# Mutational analysis of a nanobody designed against a Radiobacillus sporulation protein

Target, Radiobacillus sporulation protein (possibly a single domain): MINKVLNMMKVGSAKVDLKLASRELKHGEHLTGVFELKGGWVSTKLKRLECDLVRECPGKKPEFIEPVKTLLTSKTINLGEQQEIAFSYLIPANLEPSSEDVKYCLRTKVVFMDDVKCVDSDEIVVKK

Starting nanobody (VHH), numbered sequentially along the chain: EVQLVESGGGLVQAGGSLRLSCVASGISISSDPLAWYRQPPGNERDWVATIWDEITSYADSVKGRFTVSRDNAKNTLYLQMNSLEPEDTATYYCWDEDEKIWGQGTLVTVSS

Nothing was tested experimentally; all structures and effects on binding are model predictions.

## Variant 1: P33A/W52H/D98L

In the starting binder, P33 (CDR1) had no stable target contact, W52 (CDR2) lay against target R107, V119, D120 and S121, and D98 (CDR3) formed a salt bridge with target K109. Once P33A/W52H/D98L was introduced, the predicted interaction weakened sharply, and the parent sequence was kept. No reliable pose emerged. Shrinking a broad aromatic surface and removing a charge pair could each have contributed.

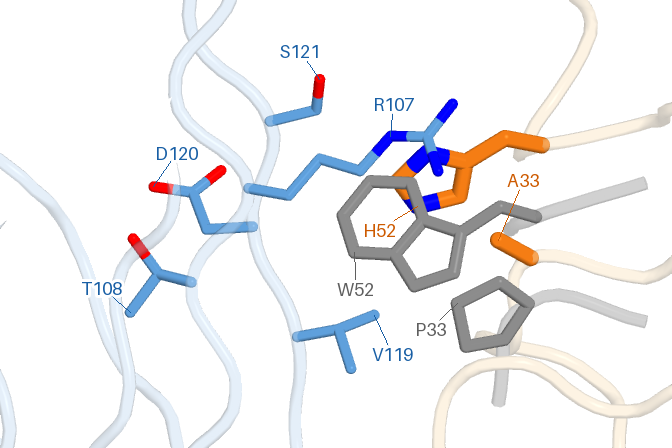
W52H and P33A near target R107, V119, D120 and S121, with old side chains in gray, new ones in orange and target residues in blue. Here and below, any dashes link polar atoms that lie close in one sampled model; the discussion ignores those that don't recur across predictions.

## Variant 2: P33F/D53E/A59L/D98T

Alongside P33 and D98, this variant altered CDR2 residues D53, which rested on target V119, and A59, which grazed target G59. Due to these mutations, the modelled interaction was severely undermined, and the variant was discarded. Its placement was uncertain, but threonine cannot supply the charge that had paired with target K109.

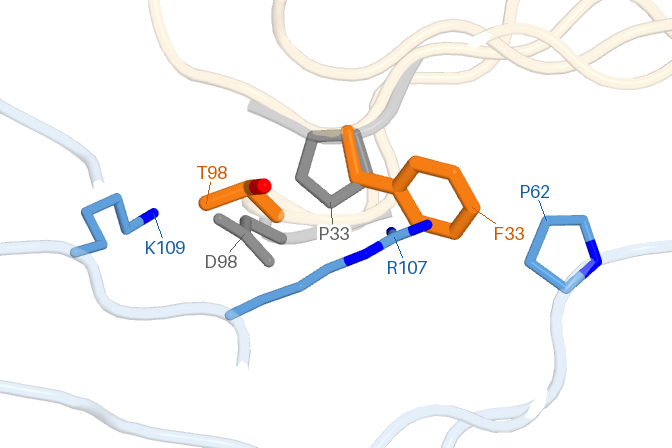
D98T and P33F overlaid on the parent pose, with target P62, R107 and K109.

## Variant 3: S31Y/D53E/D98E

Binder S31 (CDR1) packed against target K117, while D53 and D98 met target V119 and K109, respectively. For predicted binding, S31Y/D53E/D98E was very harmful and was not retained. The complex could not be modelled confidently. Both acidic charges were preserved, so the tyrosine's bulk or the glutamates' extra length may have been responsible.

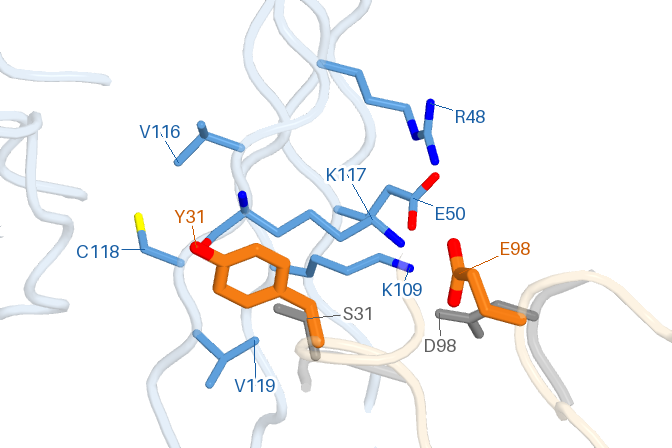
S31Y and D98E overlaid on the parent pose, with target residues including K109, K117 and V119.

## Variant 4: D32W/P33D/Y58S

Binder D32 (CDR1) formed a salt bridge with target K117, P33 lacked a stable contact, and Y58 (CDR2) brushed target G59 and K60. The D32W/P33D/Y58S variant was predicted to bind better than the parent sequence and replaced it. W32 packed on target K117, which binder S31 no longer did; D33 made no persistent contact, and S58 remained marginal. Tryptophan can cover a lysine's aliphatic stem, but these contacts did not clearly explain the gain.

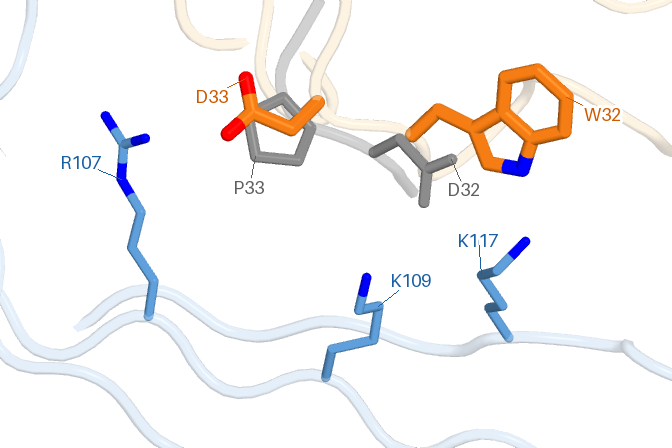
D32W and P33D near target R107, K109 and K117.

## Variant 5: W32N/W52Q/I55D/S57D

Binder W32 lay on target K117 and W52 on the patch around target V119. In CDR2, I55 grazed target S121 and S57 packed on target P62. Once all four were mutated, the computed interaction weakened greatly, so the parent sequence stood. No dependable pose was found, plausibly because smaller polar residues could not replace the packing surface of the tryptophans.

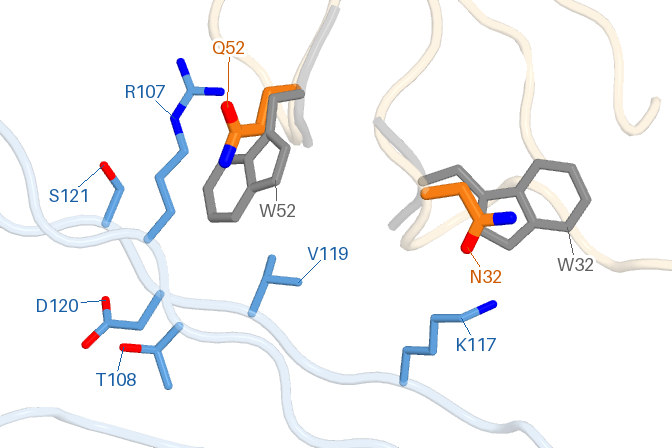
W52Q and W32N overlaid on the parent pose, with target R107, K117 and V119 to S121.

## Variant 6: I27L/S57I

Binder I27 (CDR1) had no lasting target contact, and S57 rested on target P62. Due to I27L/S57I, the predicted interaction was undermined, and the pair was dropped. L27 stayed off the target, I57 packed on target E56 and P62, and binder T50 gained packing on P62. The added contacts did not explain the decline, although isolating an acid such as target E56 beside a nonpolar group can be costly.

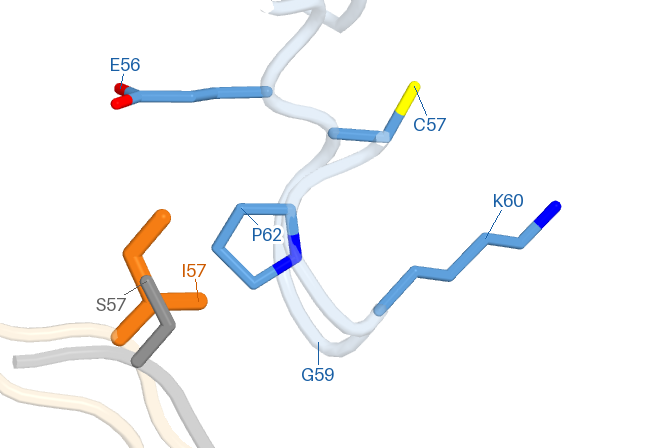
S57I beside target E56, G59, K60 and P62.

## Variant 7: D33E/S58Q

Binder D33 had no stable partner, and S58 only skimmed target G59 and K60. For modelled binding, D33E/S58Q was essentially inconsequential, leaving the parent sequence in place. E33 just reached target R107 and Q58 grazed target G59, so the longer side chains apparently added nothing substantial.

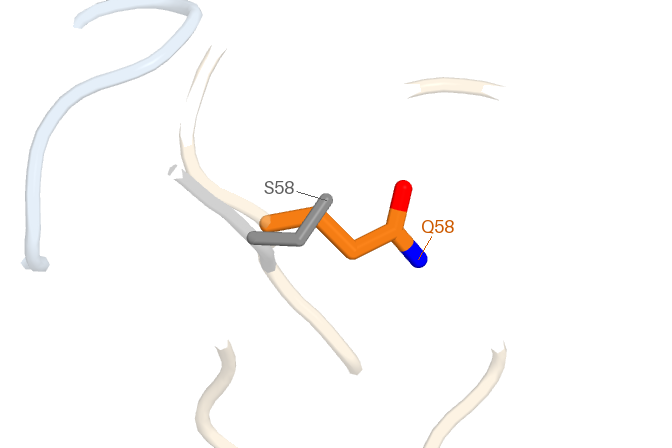
S58Q, with no target residue near enough to be drawn.

## Variant 8: S31A/W32D

Binder S31 now lacked a steady contact, while W32 packed on target K117. The S31A/W32D variant was a better predicted binder and became the parent sequence. A31 packed on target K117, D32 regained its salt bridge to that lysine, and D33 formed another with target R107, although binder D60 lost its packing on target G59. The adjacent aspartates probably complemented these basic strand residues, with D33 engaging only after its neighbors changed.

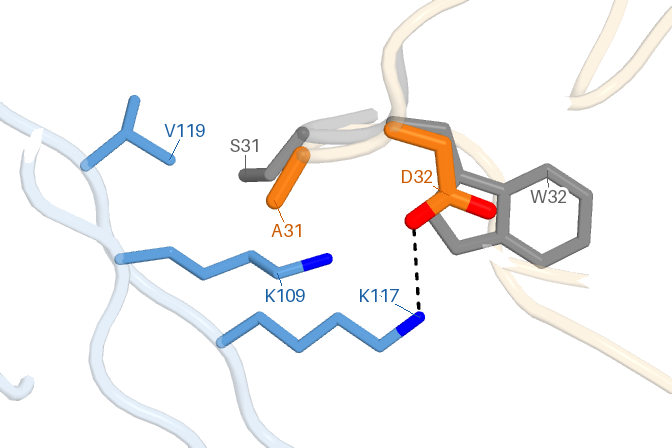
W32D and S31A near target K109, K117 and V119.

## Variant 9: D53G/I55K/D98E

Binder D53 packed on target V119, I55 brushed target E56 and S121, and D98 paired with target K109. Once D53G/I55K/D98E was introduced, the predicted interaction persisted largely unaltered, and the parent sequence was retained. G53 scarcely reached target V119, K55 formed a salt bridge with target E56, E98 preserved the bridge to K109, and binder W52 added packing on target T108. Gains and losses may have cancelled. Glutamate at 98, also present in variant 3, appeared tolerable here.

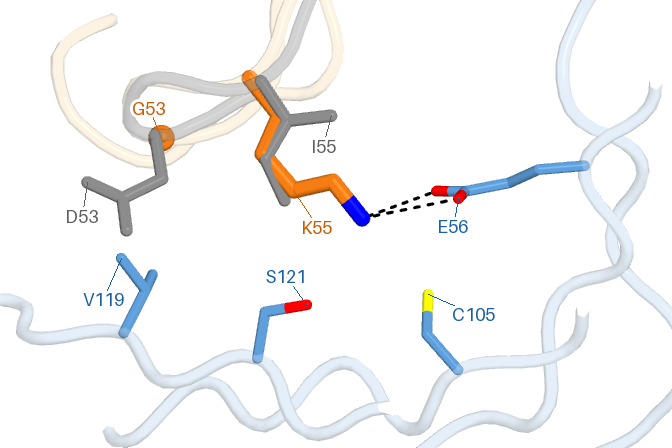
I55K and D53G near target E56, V119 and S121.

## Variant 10: T50W/S57D

In CDR2, T50 lightly touched target K61 and S57 lay on target P62. Due to T50W/S57D, the computed interaction was undermined, and neither mutation was kept. W50 packed on target E56 and P62, while D57 hydrogen-bonded to the backbone of target G59. Despite these contacts, a new carboxylate near target E56 may have been repelled, or the tryptophan may have crowded the site.

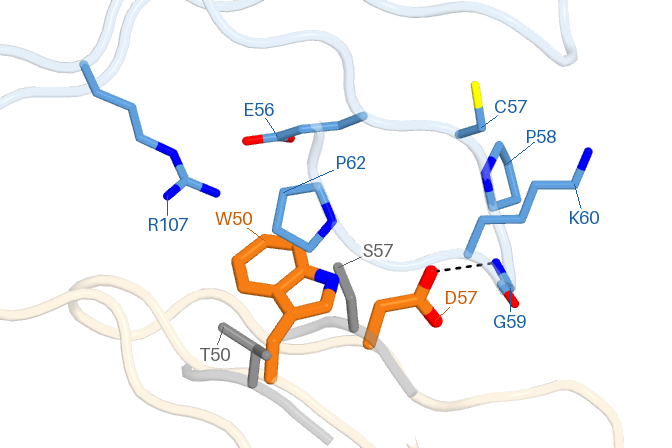
T50W and S57D near target E56, G59, P62 and R107.

## Variant 11: S58R/E97D/D98V/E99R

Binder S58 grazed target G59 and K60. In CDR3, E97 and E99 brushed target K61 and K117, respectively, flanking the D98 bridge to target K109. For predicted binding, this combination was highly detrimental and was rejected. No credible pose was obtained. Removing acids and adding arginines probably made the binder a poor match for this lysine-rich surface.

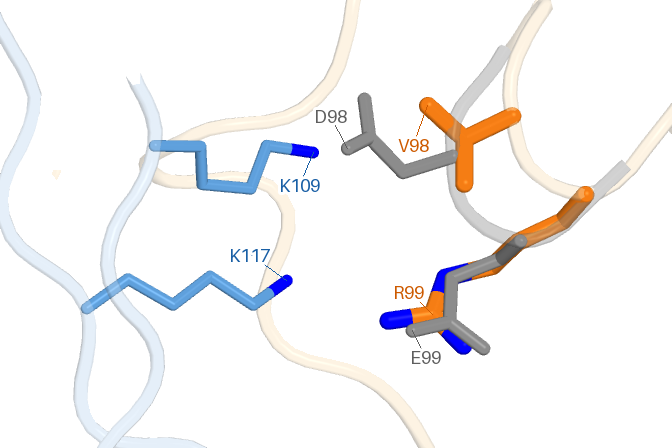
D98V and E99R with target K109 and K117.

## Variant 12: T50D/W52Q/A59Q/D98Y

Binder T50 and A59 had marginal contacts with target K61 and G59, respectively; W52 covered the target V119 patch, and D98 paired with target K109. This variant was predicted to bind far worse than the parent sequence, which was kept. Its binding mode was unresolved. As in variant 1, both the tryptophan and the CDR3 salt bridge were removed, so their contributions could not be separated.

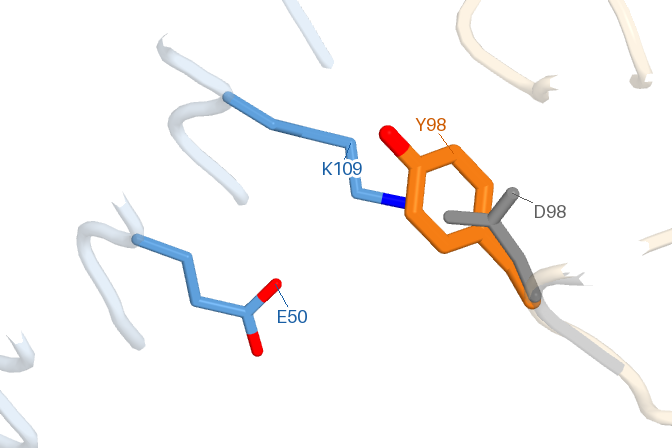
D98Y overlaid on the parent pose, with target E50 and K109.

## Variant 13: S28M/A31K/S57Y/S58T

Binder S28 (CDR1) grazed target K117 and A31 packed on it; S57 rested on target P62, and S58 skimmed target G59 and K60. Once S28M/A31K/S57Y/S58T was introduced, the modelled interaction strengthened, giving a new parent sequence.

Y57 packed on target E56 and P62 and hydrogen-bonded to target E56 and R107. K31 lay across target K117 and V119, and binder framework D60 gained packing and a backbone-to-backbone hydrogen bond with target G59. M28 made no steady contact and T58 little. Tyrosine plausibly suited the site by offering a ring to the proline and, unlike isoleucine, a hydroxyl to the charged residues, though its effect was not isolated.

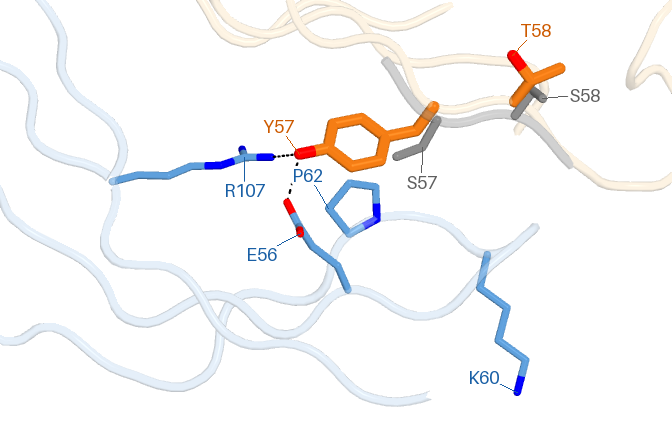
S57Y and S58T near target E56, K60, P62 and R107.

## Variant 14: D32Y/T50E/D53M/A59E

Binder D32 paired with target K117, T50 brushed target K61 and P62, D53 packed on target V119, and A59 grazed target G59. After these mutations, the predicted interaction was essentially undisturbed, and the parent sequence stayed.

Y32 packed on target K117, M53 on target V119 and D120, and E50 on target P62, while binder E59 remained peripheral. Binder E50 and E97 formed salt bridges with target K61, which lost its hydrogen bond to framework Y37. W52 gained target K109 but left D120 and S121. The variant seemed to exchange contacts for others of similar value.

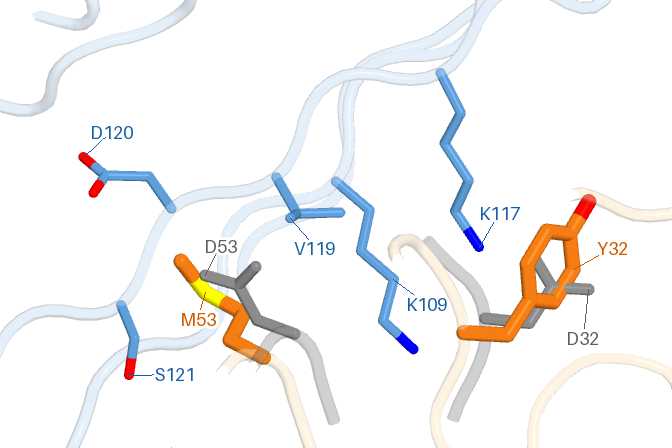
D53M and D32Y near target K109, K117 and V119 to S121.

## Variant 15: W52I/D53V

Binder W52 spanned target R107 and V119 to S121, with D53 also on V119. For computed binding, W52I/D53V was severely harmful and was discarded. The pose shifted: I52 retained only target R107, and V53 packed on target K117 and V119. Binder K31 lost its packing and D32 its salt bridge, despite new contacts that included a bridge from D33 to target K109. Branched aliphatic residues probably could not reproduce the broad, flat indole that helped position the binder.

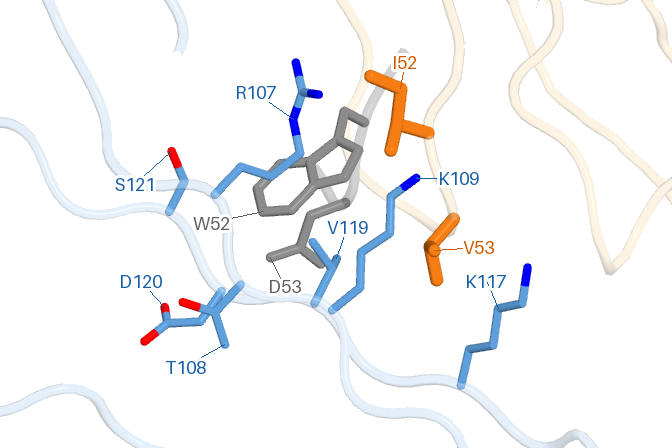
W52I and D53V near target R107, K109, K117 and V119 to S121.

## Variant 16: D33P/Y57V

Binder D33 formed a salt bridge with target R107, and Y57 engaged target E56, P62 and R107. The D33P/Y57V variant was a much worse predicted binder than the parent sequence and was not adopted. In a displaced pose, P33 packed on target F64 and R107, V57 lay on target G59, and binder W52 lost target V119 and D120. Removing both of these polar links to target R107 may have let the binder slide.

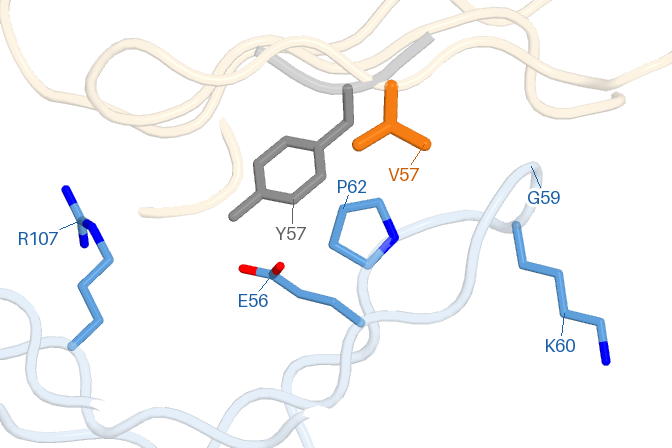
Y57V near target E56, G59, P62 and R107.

## Variant 17: D32S/T50N/Y57I/E99Y

Binder D32 paired with target K117 and E99 grazed it; T50 brushed target K61 and P62, and Y57 linked target E56, P62 and R107. Once D32S/T50N/Y57I/E99Y was introduced, the predicted interaction weakened markedly, and the parent sequence was retained. S32 and Y99 hardly reached target K117, N50 packed on target P62, and I57 packed on target E56 and P62 without hydrogen bonding. Extra packing by framework W47 apparently could not offset the lost polar contacts.

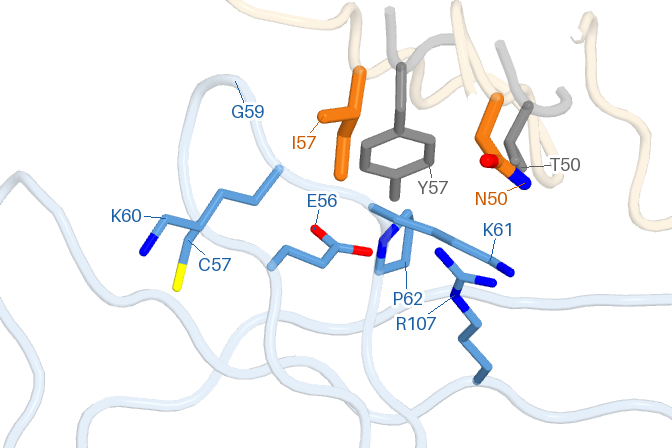
Y57I and T50N near target E56, K61, P62 and R107.

## Final design and target preferences

Variant 13 was the best overall, with a confidently modelled interface and far better predicted binding than the starting nanobody. Its net mutations were S28M/S31K/P33D/S57Y/Y58T.

Final sequence: EVQLVESGGGLVQAGGSLRLSCVASGIMISKDDLAWYRQPPGNERDWVATIWDEITYTADSVKGRFTVSRDNAKNTLYLQMNSLEPEDTATYYCWDEDEKIWGQGTLVTVSS

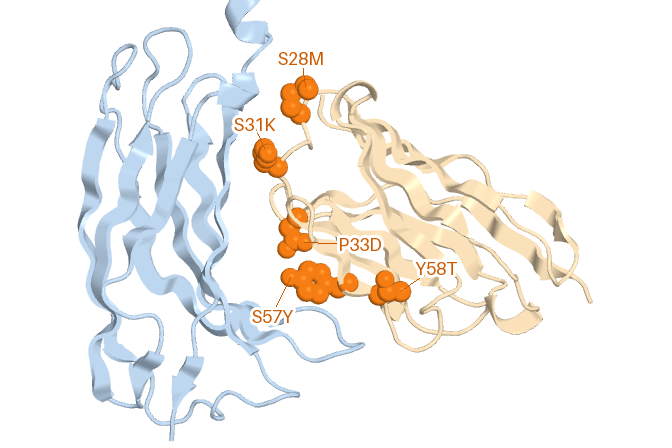
The final complex, with the target in pale blue, the binder in pale orange and side chains that differ from the start as orange spheres.

The predictions favored acidic residues facing the target's basic strands: binder D32 with K117, D33 with R107, and D98 with K109. Tryptophan or tyrosine could serve at binder position 32, and glutamate at 98, in some combinations. They also favored two aromatic anchors, W52 over target R107 and V119 to S121, and Y57, whose ring and hydroxyl suited target E56, P62 and R107. Binder K31 and D53 added packing around target V119, while framework Y37, W47 and D60 held the target loop from G59 to K61.

The changes to avoid, on this modelled evidence, were replacing W52, removing the charge at 98, and placing an aliphatic or acidic residue at 57. Each accompanied poorer predicted binding whenever tried, though always with other mutations. Additional contacts alone did not ensure a gain; the predictions favored packing combined with suitable partners for the target's charged side chains.